Student: The target is the ParE toxin of the parDE type II toxin-antitoxin system from an unclassified Butyrivibrio.

Target sequence: MNVFEVKATTQAEEQIREIAYHISVTLQAPDAAAAMLDDLDEAFETISKNPERQFLVEEEPWHSEGVRKIKVKNYLVYFWIDIEHAAVQVTGVCYAKRDQKKFLSKMDLH

Starting minibinder: PPPAADDDNYEYSRFTRERLRFFFIAILKEALMEVLRRRAAAGDDDDEDDEEEEEEDQTAERILEFLAKLAA

Here is the predicted structure of the unmutated complex.
Amino acid sequence: MNVFEVKATTQAEEQIREIAYHISVTLQAPDAAAAMLDDLDEAFETISKNPERQFLVEEEPWHSEGVRKIKVKNYLVYFWIDIEHAAVQVTGVCYAKRDQKKFLSKMDLH
Amino acid sequence: PPPAADDDNYEYSRFTRERLRFFFIAILKEALMEVLRRRAAAGDDDDEDDEEEEEEDQTAERILEFLAKLAA
């Protein structure tokens, strides 16, 4: 099977919500929120089809845990491949310019 | 925070294109209500900042435009 079901942790869903809300309300830039939707749609489609082609996170323990990342324009999406369930589990969504080590230190894998 | 034991709903949900679209519609509706709430609060001030009001009006209009595209 070459297509994986895309799932997300509650933490990843809240990160998407927080970023999109912040862009729309605080930054008053709803066009950027629309761009975020397009970027995430592209990222989710890519990892559904070719999750194993995305680079592993270099930092431990995430590298050993099989956590991967994909960058689409302004965003990084972290995930791991759940082979047993034919799924990719999205564990984090953040701005690509954010301090990734700090972000990873707070990331839930399940 | 510990998950509930034997809960197959371990903070996981299926994402599809339509679920992501629905998710953003809900977020944008909430954002619109907040922008409009801020606009109404600013209107109570006799010396309101016209530049800030114009920005909020433009933001609300663009949110509405985006919501219309998603609903189509």

All structures and binding outcomes here are computed, not measured.

What does R14E/E30D do to the binder's interaction with the target?

Tutor: It is predicted to loosen it. Binder Arg14 forms a salt bridge with target Glu5, and binder Glu30 rests on target Tyr21. The variant cannot be placed reliably, so repulsion between the new glutamate and Glu5 is only an inference.

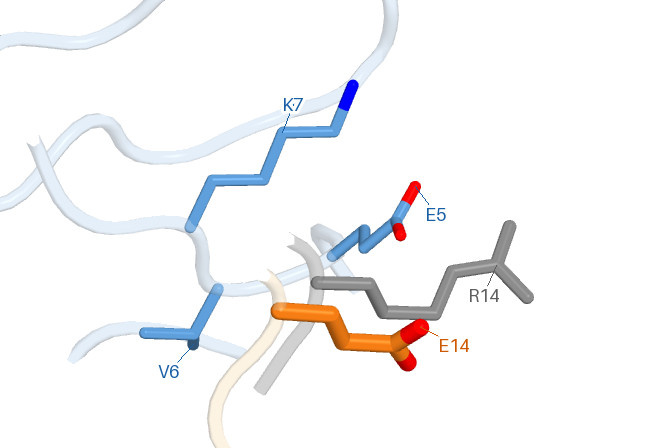
R14E near target Glu5, Val6 and Lys7, with the old side chain gray, the new one orange and target residues blue. Here and below, any dashes link polar atoms that lie close in one sampled model; the text counts only contacts that most of the models share.

Student: Would S13W/L20F hurt how the starting design sticks?

Tutor: Yes, it's predicted to hurt. Binder Ser13 hydrogen-bonds with target Ala8 and Glu13, while Leu20 nestles among the target's Leu37, Leu40, Asp41 and Phe44. No dependable pose emerges afterward; either ring might be too bulky.

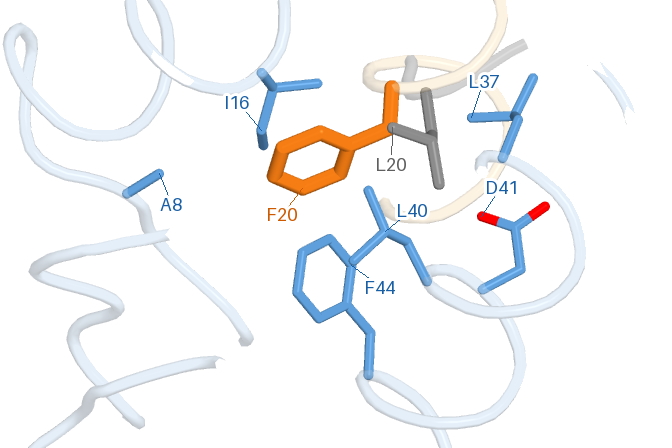
L20F among target Leu37, Leu40, Asp41 and Phe44.

Student: Is F23M/F66E something I'd regret ordering?

Tutor: No, predicted binding improves, making this the incumbent. In binder helix 2, Met23 keeps phenylalanine's contacts with target Glu13, Ile16 and Arg17. In helix 3, position 66 trades target Leu37 for Pro30 and Asp31, keeping Ala34. Neither mutation can be credited alone.

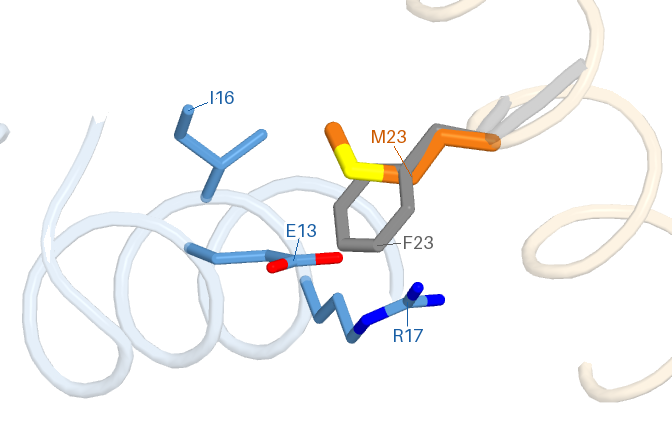
F23M beside target Glu13, Ile16 and Arg17.

Student: Does F24P/E66L weaken the interaction?

Tutor: Yes, greatly, in the prediction, and the pose becomes uncertain. Binder Phe24 normally fills a hydrophobic target patch including Ile16, Met36 and Leu37. Proline removes that ring and probably distorts helix 2, though replacing Glu66, beside target Asp31 and Ala34, may contribute.

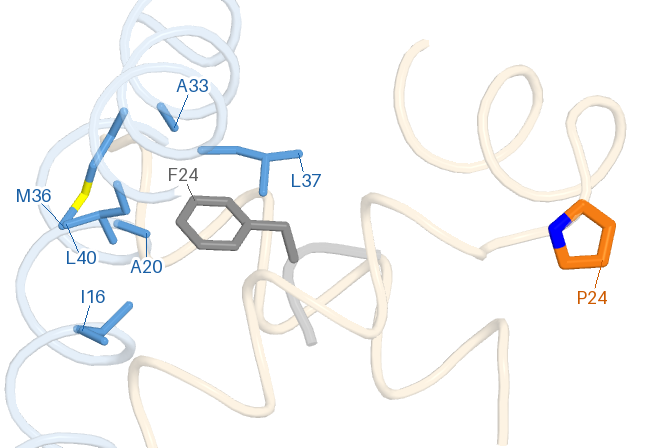
F24P laid onto the earlier pose, among target Ile16, Met36 and Leu37.

Student: Would I27V bind better or worse than the incumbent?

Tutor: Better, by prediction, so it is kept. The smaller valine in helix 2 still meets target Arg17, Ala20 and Tyr21, and the binder's own Arg17 gains a salt bridge with target Asp38. Trimming a methyl group may let the helix settle more comfortably.

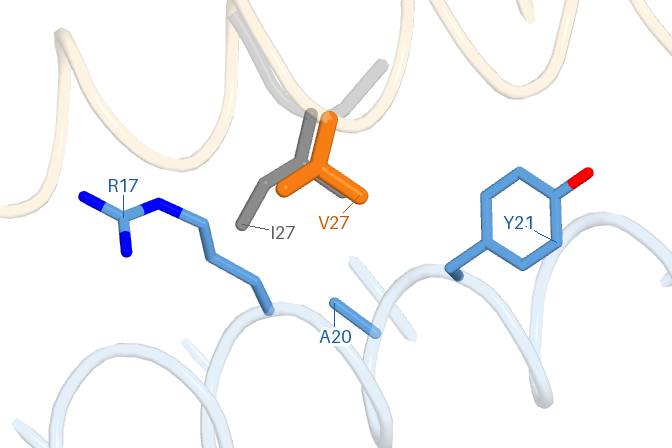
I27V against target Arg17, Ala20 and Tyr21.

Student: Would binding be better or worse after F24Y/L28R?

Tutor: Far worse, as modelled, with no trustworthy pose. Tyrosine would bring a hydroxyl into binder Phe24's hydrophobic site, and arginine adds charge where Leu28 grazes target Ser24 and Pro30. Burying either without a partner could be costly.

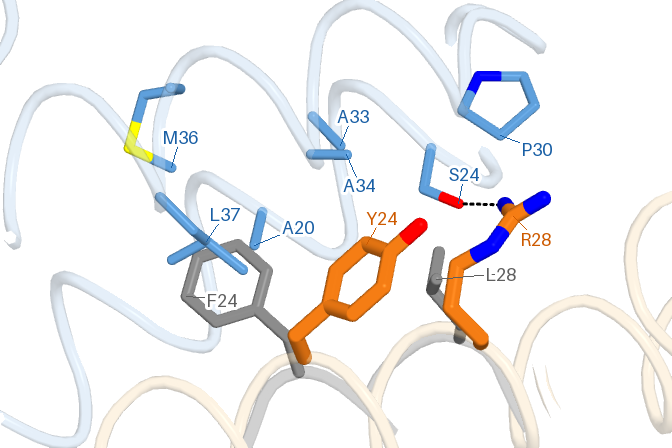
F24Y/L28R near target Ala20, Ser24, Pro30 and Met36.

Student: What does E11N/F24A do to the interaction?

Tutor: It loosens the modelled interaction. Binder loop position 11, previously unengaged, gains a hydrogen bond to target Val3's backbone. But Ala24 only brushes target Leu37, and binder Arg14 loses its salt bridge. Vacating the hydrophobic patch is the likelier cause.

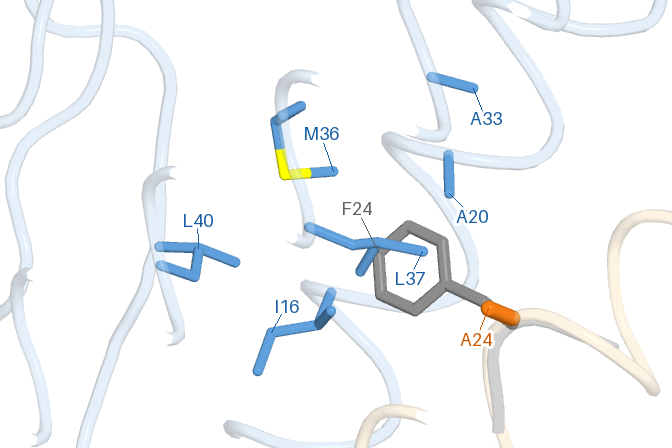
F24A among target Ile16, Met36, Leu37 and Leu40.

Student: Would M23Q/E66A hurt binding?

Tutor: Yes, it's expected to. Binder Gln23 loses target Ile16 and only skims Glu13 and Arg17, while binder Ala66 hardly reaches target Pro30 and Ala34. A polar amide may suit the Ile16 surface poorly, but both positions lose packing.

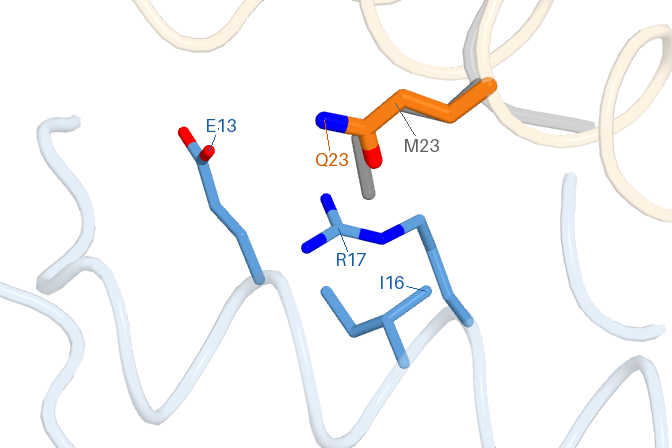
M23Q beside target Glu13, Ile16 and Arg17.

Student: Would I regret ordering E11R/I63L?

Tutor: Not really; predicted binding is about the same, and the incumbent stays. Binder position 11 has no lasting contact with either charge, and Leu63 covers target Pro30 as isoleucine does. Binder Ser13 loses its backbone bond to target Ala8 without evident cost.

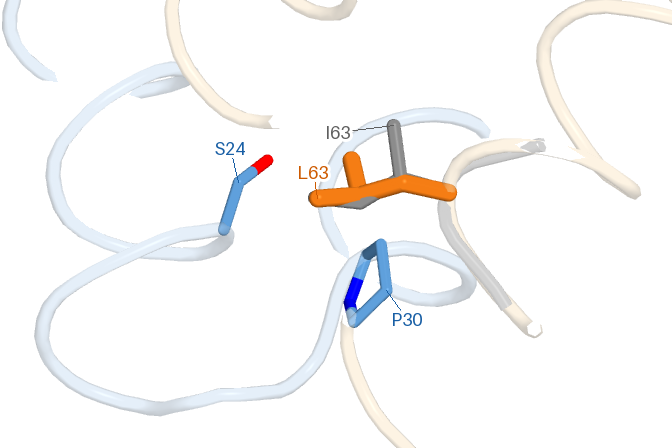
I63L near target Ser24 and Pro30.

Student: Does R17N weaken the interaction?

Tutor: Yes, the computed interaction weakens. Arg17 in binder helix 2 lies against target Leu37 and forms salt bridges with Asp38 and Asp41. Asparagine manages only a hydrogen bond to Asp41, suggesting this acidic patch rewards reach and positive charge.

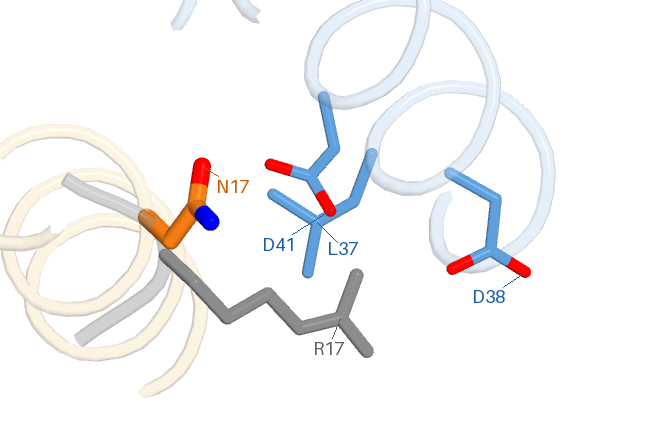
R17N facing target Leu37, Asp38 and Asp41.

Student: Would E11G/E34D bind better or worse than the incumbent?

Tutor: Worse, by prediction. Binder Gly11 gains backbone hydrogen bonding with target Thr10. In helix 2, the shorter Asp34 hydrogen-bonds to target Tyr21 but loses Val25. The contacts don't clearly explain the decline.

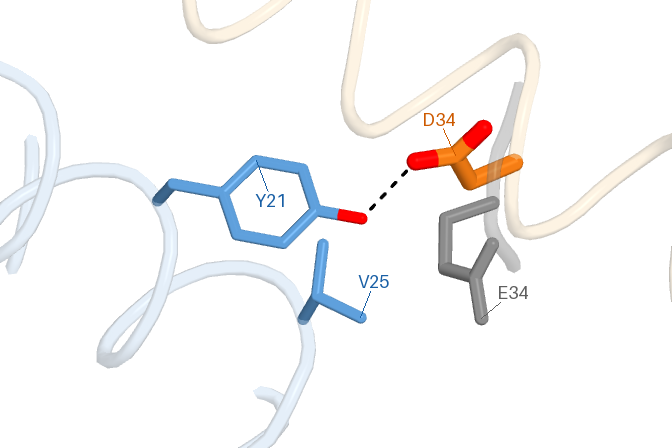
E34D beside target Tyr21 and Val25.

Student: Is binding better or worse after M23R?

Tutor: Far worse, as predicted structures lose any reliable placement for the binder. Its Met23 lies against target Glu13, Ile16 and Arg17. Despite the nearby glutamate, arginine plausibly suffers from facing a hydrophobic side chain and a like charge.

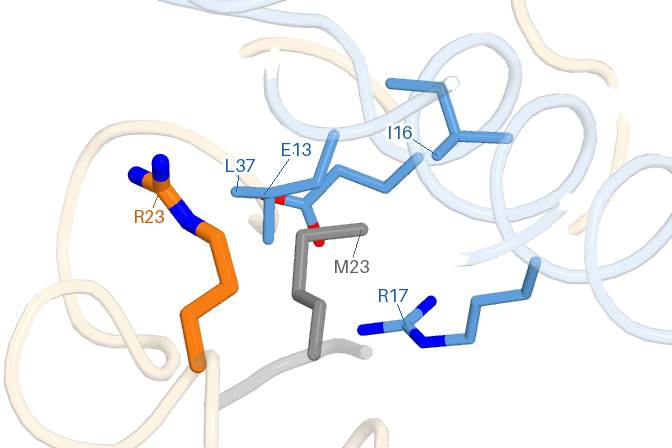
M23R laid onto the earlier pose, near target Glu13, Ile16 and Arg17.

Student: What does I63F/E66G do to the interaction?

Tutor: It is expected to loosen it. Binder Phe63 reaches target Ser24 as well as Pro30, but Gly66 scarcely meets target Ala34, and binder Leu20 loses target Leu40 and Asp41. The ring may shift the fit, or glycine may destabilize helix 3.

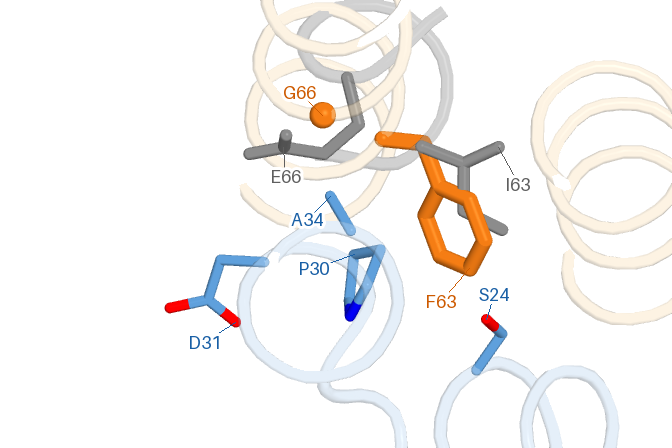
I63F/E66G near target Ser24, Pro30, Asp31 and Ala34.

Student: Would E55Y/I63V hurt how the binder sticks?

Tutor: Yes, it's predicted to hurt. Binder Tyr55 loses glutamate's faint touch on target Gln28, while Val63 still meets target Pro30. Valine may cover the proline less fully, but the contacts leave the cause open.

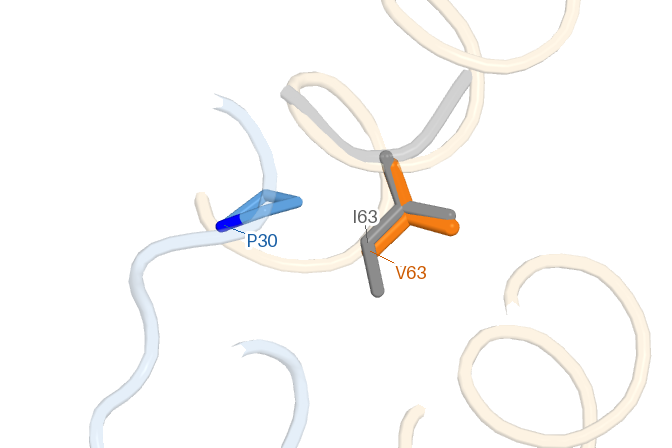
I63V against target Pro30.

Student: Is R19W/R38L an order I'd regret?

Tutor: Not really; modelled binding holds, and so does the incumbent. Binder Trp19 lies on target Glu13 and Ile16, giving up a Glu13 salt bridge but escaping target Arg17's like charge. Binder position 38 loses its slight contact with target Val25. The pose shifts, and gains and losses seem to cancel.

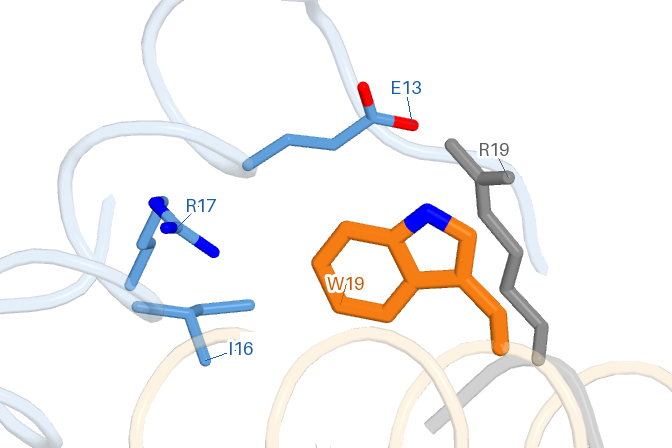
R19W beside target Glu13, Ile16 and Arg17.

Student: Does E55Q/T59L weaken the interaction?

Tutor: No, the predicted interaction tightens, and both mutations carry forward. In binder helix 3, Leu59 keeps threonine's partners, target Gln28 and Pro30, while position 55 stops grazing Gln28. More nonpolar surface against the proline may help, though removing a charge could too.

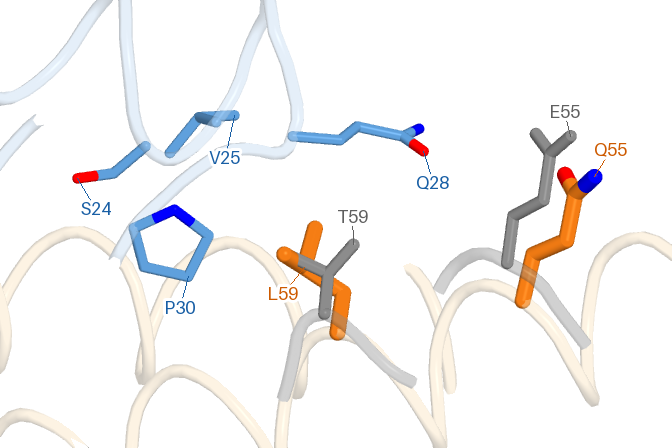
E55Q/T59L near target Val25, Gln28 and Pro30.

Student: Would P3N/L28F bind better or worse than the incumbent?

Tutor: Better, as computed, so it takes over. Binder position 3 makes no lasting contact either way. Where Leu28 only skirts target Ser24 and Pro30, Phe28 settles onto the target's Pro30, Ala33 and Ala34. That nonpolar packing is the likely reason, although it isn't tested alone.

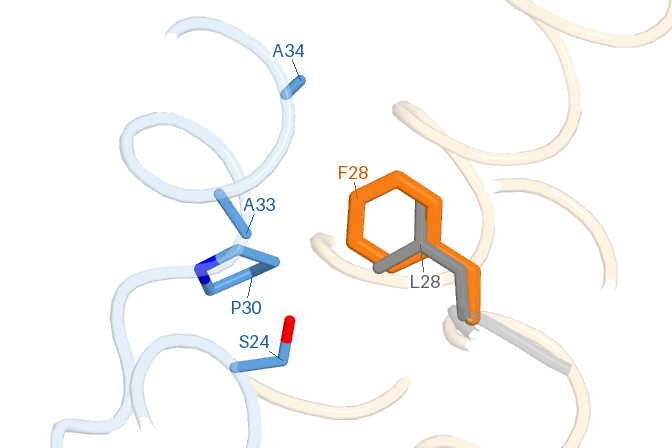
L28F among target Ser24, Pro30, Ala33 and Ala34.

Student: Would binding be better or worse after E30R/M33A?

Tutor: Neither; it's predicted to be similar, so the incumbent remains. Binder Arg30 leans on target Tyr21 as glutamate does, suggesting either long side chain serves. Binder position 33 engages the target neither before nor after.

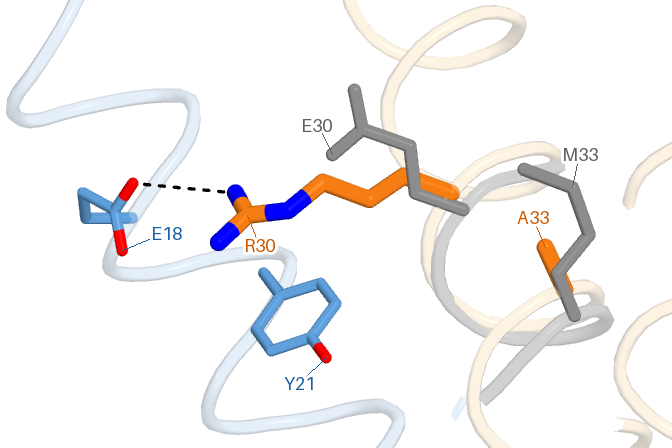
E30R/M33A with target Glu18 and Tyr21.

Student: Which design comes out best overall?

Tutor: The one carrying P3N/F23M/I27V/L28F/E55Q/T59L/F66E. Its interface is confidently modelled, and its predicted binding is far better than the starting design's.

Final sequence: PPNAADDDNYEYSRFTRERLRFMFIAVFKEALMEVLRRRAAAGDDDDEDDEEEEQEDQLAERILEELAKLAA

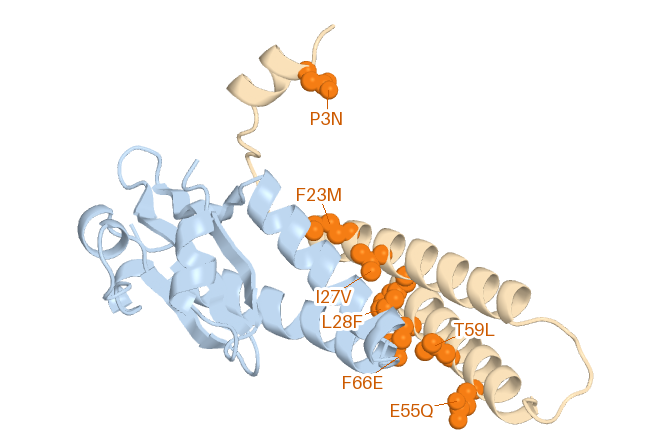
The final complex, with the target pale blue, the binder pale orange and side chains that differ from the start as orange spheres.

Student: So what does this target want from a binder?

Tutor: The predictions favor a hydrophobic face on binder helix 2: Leu20 and Phe24 around target Leu37, an uncharged, nonpolar Met23 beside target Ile16, a compact Val27, and an aromatic Phe28 over target Pro30, Ala33 and Ala34. On helix 3, they favor leucine at 59 and isoleucine or leucine at 63, both against that proline.

Around this core, they favor binder Arg17 reaching target Asp38 and Asp41. The binder's loop retains Arg14 against target Glu5, and Phe15, never varied, pairing backbones with target Val6. Binder positions 19 and 30 look more forgiving.

They argue against shortening binder Arg17 to asparagine or putting arginine at 23. With less certainty, because the mutations come in pairs, they also disfavor replacing Phe24, glutamine at 23, extra bulk at 20, reversing the charge at 14, and making 63 smaller or aromatic.